A nanobody against a DUF5666 domain-containing protein

A glutamate flanked by a threonine and two prolines marks this site, setting a negative charge in a loop right beside a small nonpolar surface. The target is a DUF5666 domain-containing protein from Nitrospirota, and the binder is a nanobody of 118 residues. All structures and changes in binding described here come from computation, and none has been observed experimentally.

Target sequence: MVSRLLLLTCFLISTTASAQDGGRHVLGTVTAIDEKHIEVRTPKGAAVSVKLTKQARFKDKDNPRSTEPPAVGDRVIIEATKENKILIAREVHYSSAAKKALLAAP

Starting nanobody: QVQLVESGGGLVQPGGSLRLSCVASGFILIFISSNWFRQAPGKEREFVAGVNLLTDEPYYADSVKGRFTVSRDDAKNTVYLQMNSLKPEDTGVYYCKRKVALYGYELWGQGTQVTVSS

Predicted structure:
Amino acid sequence: MVSRLLLLTCFLISTTASAQDGGRHVLGTVTAIDEKHIEVRTPKGAAVSVKLTKQARFKDKDNPRSTEPPAVGDRVIIEATKENKILIAREVHYSSAAKKALLAAP
Amino acid sequence: QVQLVESGGGLVQPGGSLRLSCVASGFILIFISSNWFRQAPGKEREFVAGVNLLTDEPYYADSVKGRFTVSRDDAKNTVYLQMNSLKPEDTGVYYCKRKVALYGYELWGQGTQVTVSS
Repeated sequence: MVSRLLLLTCFLISTTASAQDGGRHVLGTVTAIDEKHIEVRTPKGAAVSVKLTKQARFKDKDNPRSTEPPAVGDRVIIEATKENKILIAREVHYSSAAKKALLAAP
Repeated sequence: QVQLVESGGGLVQPGGSLRLSCVASGFILIFISSNWFRQAPGKEREFVAGVNLLTDEPYYADSVKGRFTVSRDDAKNTVYLQMNSLKPEDTGVYYCKRKVALYGYELWGQGTQVTVSS
């Protein structure tokens, strides 16, 4: 009974990316941040807004003990959940040292 | 124009306590973090403690963890550093640094002297 449902859900989820119920990843560059939301521009150019709460965790790869948030211009990976059609950040990962390296030169 | 002003430094004996304040004044910006750094004579400026102003989560250097506590008063736009069990190696000029959300812009205060005499 349970194993048949798990097989069906695992198979469908595997074909539709790694998004699970409540789990999503948003990749991009921060364009705005305050206590209410973090906005990013994705590599494809889409603007995505993710809600911030007091429960959000911030992980700087170059400063693992820090909970300092990223600033505008930082590249981030946001682990979010979707609640009532709103993305809510759970963890925000970035690298403060990588900010100096531009991905593309003009 | 926004300024950061540190206060509360002074001379204390080992084992004593001080509370530093970092007050932001002038034009109001969105600050996303506030950090304390210190510099002893002849040494590089080092991180001491900070707070994520979006979540209120503090973070500490290993050398001060358990002795120092960061807190804040949003109504006064003030961040505090409570320093307990002070040691001579805590001596230095303490600087407040705050990060503004826009373009990683950062502000520094002028510093306040802390001296722990043995």

Numbering runs sequentially along each chain, not by an antibody scheme. The glutamate is the target's E68, in the loop from R65 to V72. The nanobody meets this loop mainly with its three CDRs, and also reaches the target's I33, D34, E35, K54 and F58. Each trial mutates the current lead, initially the starting nanobody, and is compared with it.

Trial 1 is S33K in CDR1, where the serine lies against the target's E68 and hydrogen-bonds to it. The mutation is predicted to be strongly affinity-reducing. No reliable docking emerges, so there are no new contacts to read. Lysine complements glutamate in charge, but it is probably too long for a place where a serine already reaches its partner.

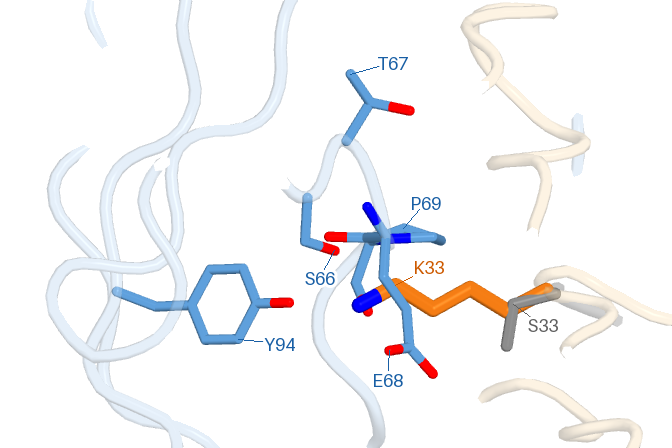
S33K overlaid on the earlier pose near target E68 and P69, with the old side chain gray, the new one orange and target residues blue. Each close-up shows one of several predicted models, with close polar atoms joined by dashes; the text counts only contacts that most of the models share.

Trial 2 combines D56E and Y59A in CDR2 with Y103A in CDR3. D56 forms a salt bridge with the target's K54, Y59 lies along its S66, T67 and E68, and Y103 rests on its V72. With these in place, predicted binding is much weaker than for the current lead, and the complex cannot be placed with confidence. Removing both aromatic rings plausibly costs packing, but that cannot be separated from the effect of lengthening the acid.

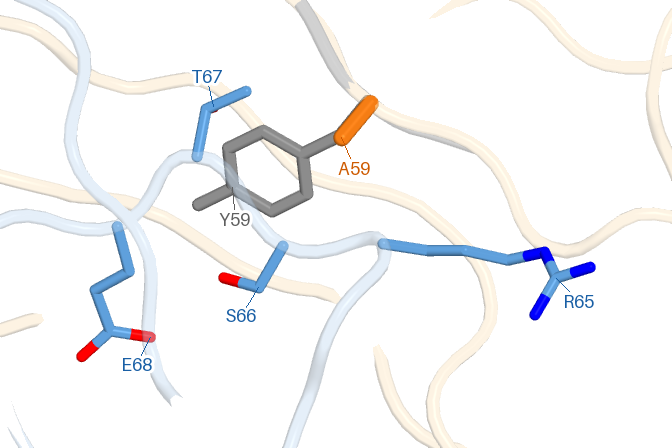
Y59A beside target R65, S66, T67 and E68.

Trial 3 makes Y103R alone, replacing the ring that covers the target's V72. With arginine introduced, the modelled affinity falls sharply, and no dependable pose remains. A flexible, charged side chain is likely a poor partner for valine, and the target's own K99 nearby may repel it.

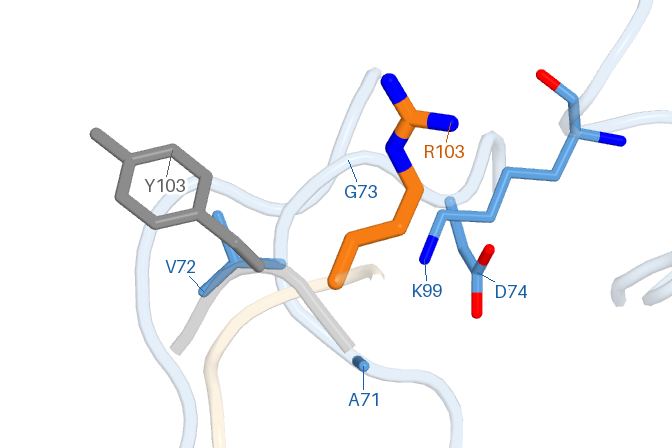
Y103R overlaid on the earlier pose, with target A71, V72, D74 and K99.

Trial 4 tries I32T in CDR1, where the isoleucine sits against the target's P69 and A71. Binding drops steeply in the prediction, leaving the docking uncertain. Threonine keeps the branched shape but is shorter and carries a hydroxyl. Proline and alanine side chains offer it no hydrogen bond, so the mutation probably gives up hydrophobic contact for nothing.

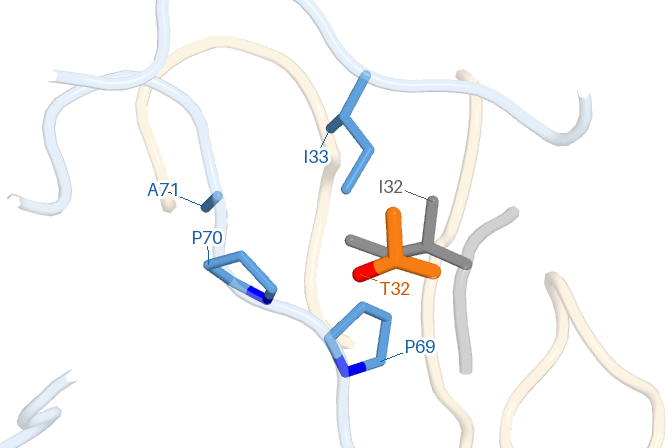
I32T with target I33, P69, P70 and A71.

Trial 5 is N35D, at a CDR1 asparagine that only grazes the target's E68. The prediction classes it as strongly affinity-reducing, with no trustworthy pose. Since the shape hardly changes, charge is the likely cause: the mutation puts a carboxylate next to the target's carboxylate.

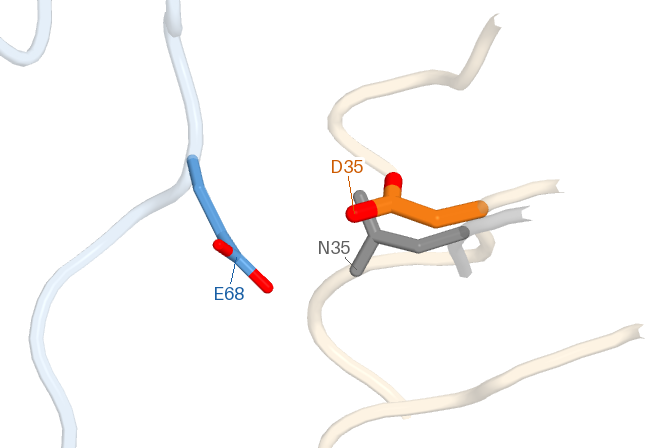
N35D and target E68.

Trial 6 brings together I30F in CDR1 with L54Y and Y59F in CDR2. I30 touches the target's D34, L54 nestles among its I33, D34, E35 and P69, and Y59 lines its S66 to E68 stretch. With these mutations, computed binding is far weaker than for the current lead, and no convincing complex forms. A tyrosine may crowd the leucine's niche, although the larger residue at 30 or the missing hydroxyl at 59 could also be responsible.

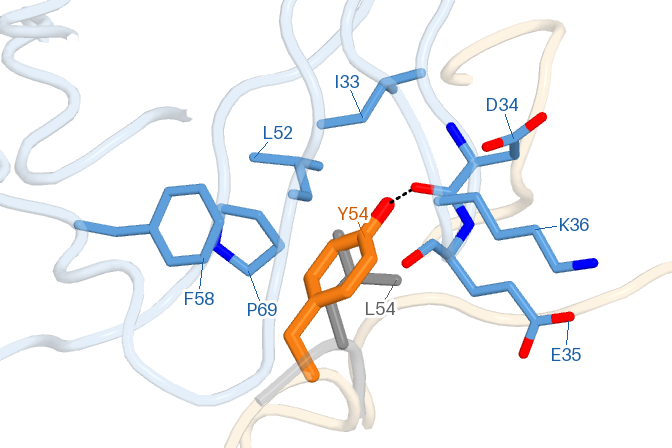
L54Y among target I33, D34, E35, F58 and P69.

Trial 7 rewrites part of CDR3 with A101I, L102M and Y103S. A101 touches the target's I33 and makes a backbone-to-backbone hydrogen bond with its V72, a residue that L102 brushes and Y103 covers. The predicted affinity falls. I101 keeps the alanine's contacts, M102 now leans on V72, and S103 hydrogen-bonds to the backbones of the target's V72 and K99. In CDR2, T55 loses touch with the target's K54. The complex can evidently hold together without a ring at 103, but the new contacts may not repay its loss, and no one mutation can be blamed.

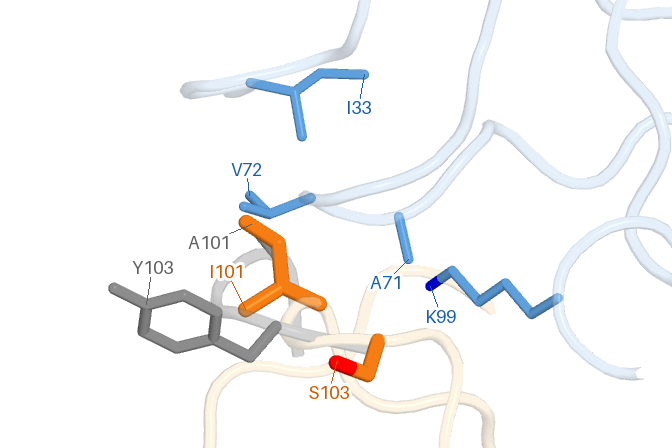
Y103S and A101I with target I33, A71, V72 and K99.

Trial 8 tries A101M alone, at the alanine that meets the target's I33 and the backbone of V72. Modelled binding drops. The methionine still touches I33, but the hydrogen bond to V72 is gone, and the binder's T55 again parts from the target's K54. Both larger residues tried at 101 come with that distant loss, which suggests that bulk here nudges the whole nanobody.

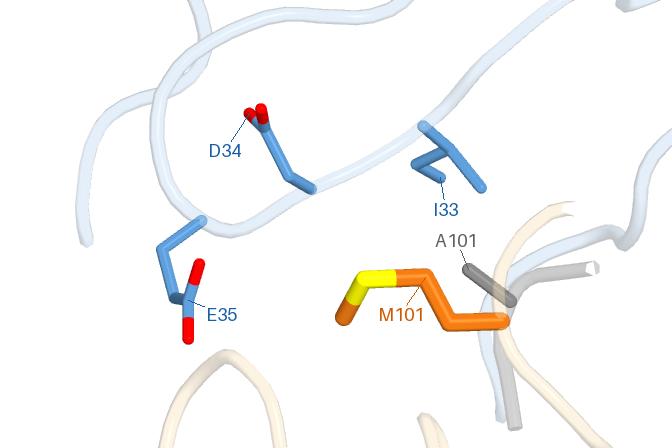
A101M beside target I33, D34 and E35.

Trial 9 is S33P, returning to the serine that hydrogen-bonds to the target's E68. This is computed to be strongly affinity-reducing, and the docking is unresolved. Proline cannot donate a hydrogen bond and also constrains the backbone. Taken with the lysine result, it suggests that the position suits a small donor.

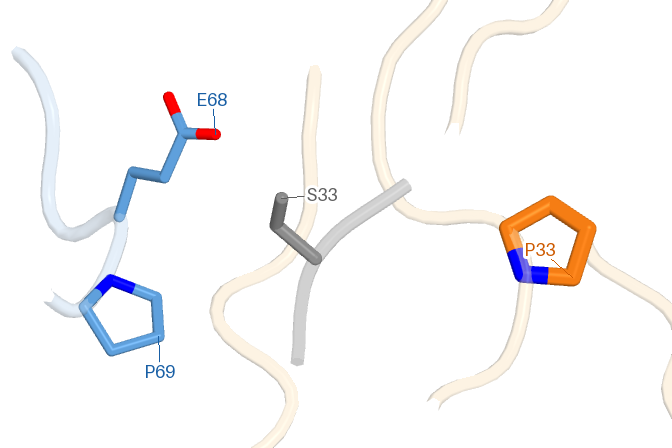
S33P overlaid on the earlier pose, next to target E68 and P69.

Trial 10 makes G104Y in CDR3, where the glycine is in only glancing contact with the target's A71, V72 and K99. With tyrosine in place, predicted binding is about the same as for the current lead. The ring finds no lasting partner, which probably explains why it adds nothing. Elsewhere, the binder's D74 comes near the target's like-charged E35. The mutation is not kept.

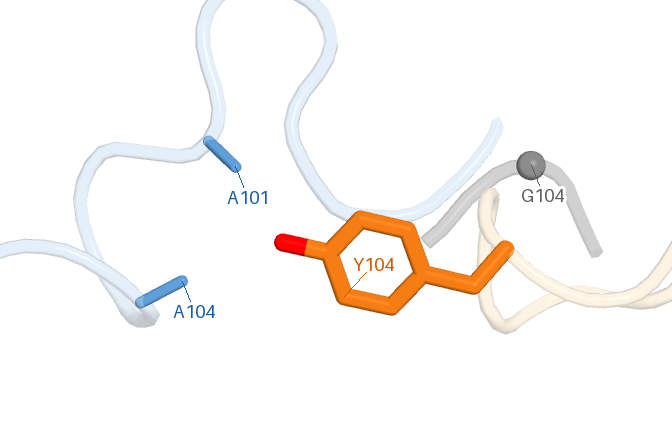
G104Y with the old binder overlaid on the new pose, near target A101 and A104.

Trial 11 combines I28T and I30S in CDR1 with E57D in CDR2. I28 has no persistent contact, I30 touches the target's D34, and E57 lies against its T67 with a backbone hydrogen bond. With these introduced, the modelled affinity rises, and the variant becomes the current lead, carrying all three mutations forward.

Neither T28 nor S30 holds onto the target, while D57 keeps the glutamate's contacts. The gains are elsewhere: the binder's S33 meets the target's P69, A101 meets D34, and L102 pairs its backbone with that of I33. Meanwhile the binder's I32 leaves A71, and A101 gives up its hydrogen bond to V72. Smaller, more polar side chains near the acidic D34 may let the loops settle differently, but the credit belongs to the set.

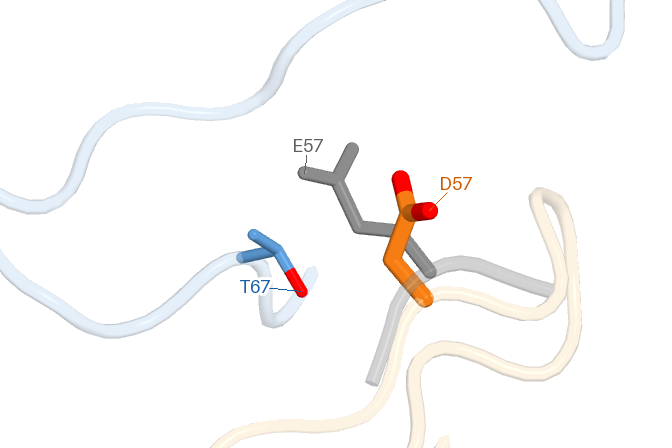
E57D against target T67.

Trial 12 tries K99Y in CDR3. In the current lead this lysine lies against the target's E68 and A71, forms a salt bridge with E68 and hydrogen-bonds to the backbone of P69. Binding drops steeply in the model, with no credible pose. Tyrosine can donate a hydrogen bond, but it has no positive charge, and its rigid ring probably cannot follow the lysine's path.

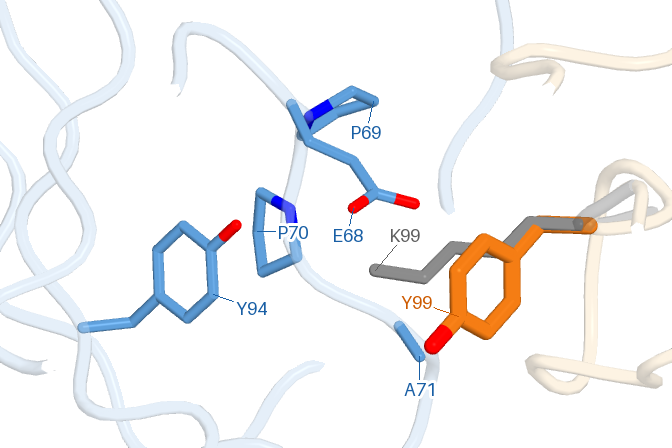
K99Y overlaid on the earlier pose, with target E68, P69, P70, A71 and Y94.

Trial 13 is K99F, replacing the same lysine and its links to the target's E68 and P69. It too is predicted to be strongly affinity-reducing, and again the binder cannot be placed reliably. With or without a hydroxyl, a ring seems unable to stand in for a slender cation between a carboxylate and a backbone carbonyl.

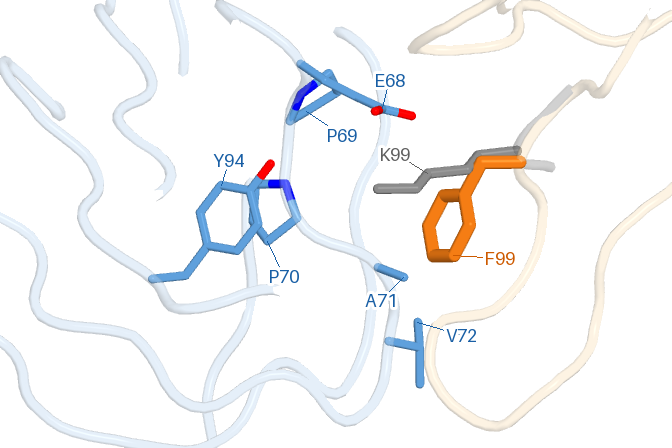
K99F overlaid on the earlier pose, with target E68 through V72 and Y94.

Trial 14 makes L53F in CDR2, at a leucine with no regular target contact. With phenylalanine in place, predicted binding is stronger than for the current lead, and this variant takes over as the lead. The ring itself only skims the target's E35. However, the binder's K97 gains a salt bridge to E68, I32 returns to A71, and A101 recovers its hydrogen bond to V72. In exchange, I32 leaves the target's I33, S33 leaves P69, and D57 loses its hydrogen bond to T67. The ring's own contact does not explain the gain, so it may act by adjusting how the loops sit.

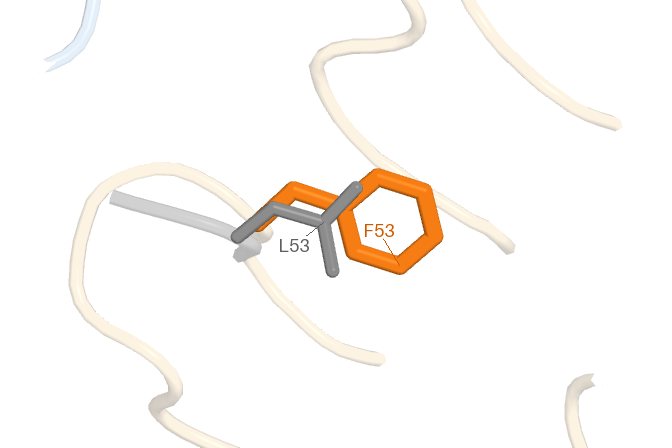
L53F, with no target residue close enough to be drawn.

Trial 15 combines I32Y in CDR1 with N52R and Y59K in CDR2. I32 rests on the target's P69 and A71, N52 touches P69 and hydrogen-bonds to the backbone of T67, and Y59 runs along S66 to E68. With these introduced, the computed affinity falls sharply, and no clear docking survives. Larger residues on either side of P69 may overfill the space while the ring at 59 is lost, though their separate effects are unknown.

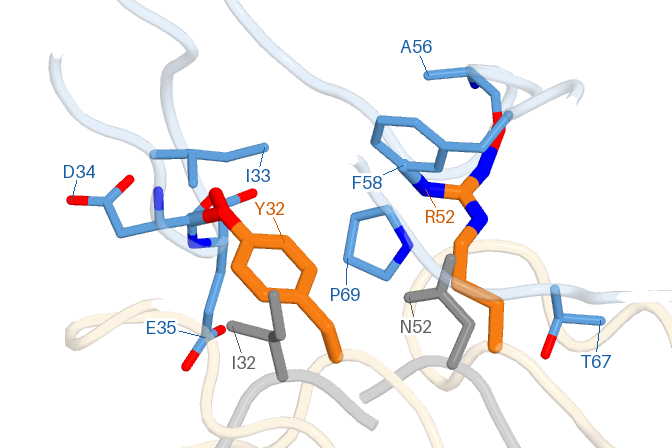
I32Y and N52R with target I33, F58, T67 and P69.

Trial 16 tries Y59P alone, at the tyrosine lining the target's S66, T67 and E68. Predicted binding drops steeply. The proline hardly reaches T67, and the nanobody shifts: its L54 leaves the target's I33, D34 and P69, while F53 moves onto I33, D34 and E35. The tyrosine probably helps set the binder's orientation, although proline may also distort the strand that carries it.

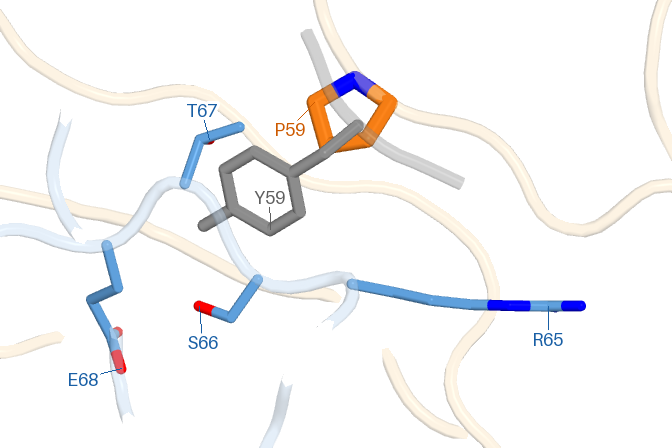
Y59P beside target R65, S66, T67 and E68.

The best design overall is the one from trial 14, carrying I28T, I30S, L53F and E57D. It is predicted to bind far better than the starting nanobody, with moderate confidence in the modelled interface.

Final nanobody: QVQLVESGGGLVQPGGSLRLSCVASGFTLSFISSNWFRQAPGKEREFVAGVNFLTDDPYYADSVKGRFTVSRDDAKNTVYLQMNSLKPEDTGVYYCKRKVALYGYELWGQGTQVTVSS

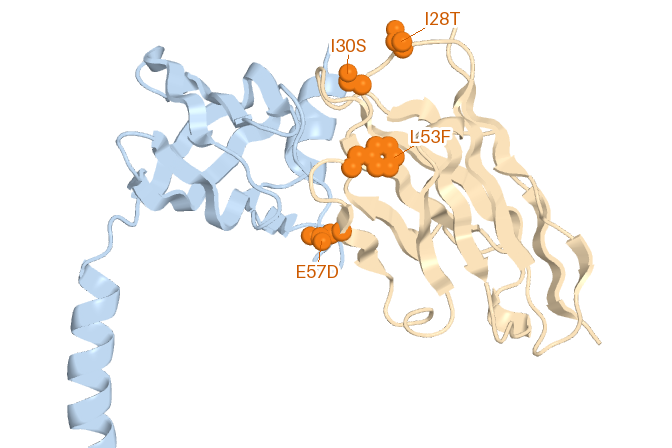
The whole final complex, with the target pale blue, the binder pale orange and the side chains that differ from the start as orange spheres.

The predictions favor a binder built around the target's E68, with a small hydrogen-bond donor at binder position 33, a lysine at 97 for the salt bridge, and a lysine at 99 that also reaches the backbone of P69. Around these they favor isoleucine at 32 on the target's P69 and A71, tyrosine at 59 along S66 to E68, tyrosine at 103 on V72 and L103, and a small alanine at 101. The modelled interface also uses the binder's N52 on the T67 backbone, L54 between I33 and P69, T55 on K54 and F58, and D56 and D62 opposite K54 and R65, though none of these is tested alone.

The predicted gains come from the margins, with phenylalanine at 53 and the combination of smaller polar residues at 28 and 30 with aspartate at 57. What the predictions disfavor is an acid at 35, lysine or proline at 33, threonine at 32, proline at 59, rings at 99, bulk at 101 and arginine at 103.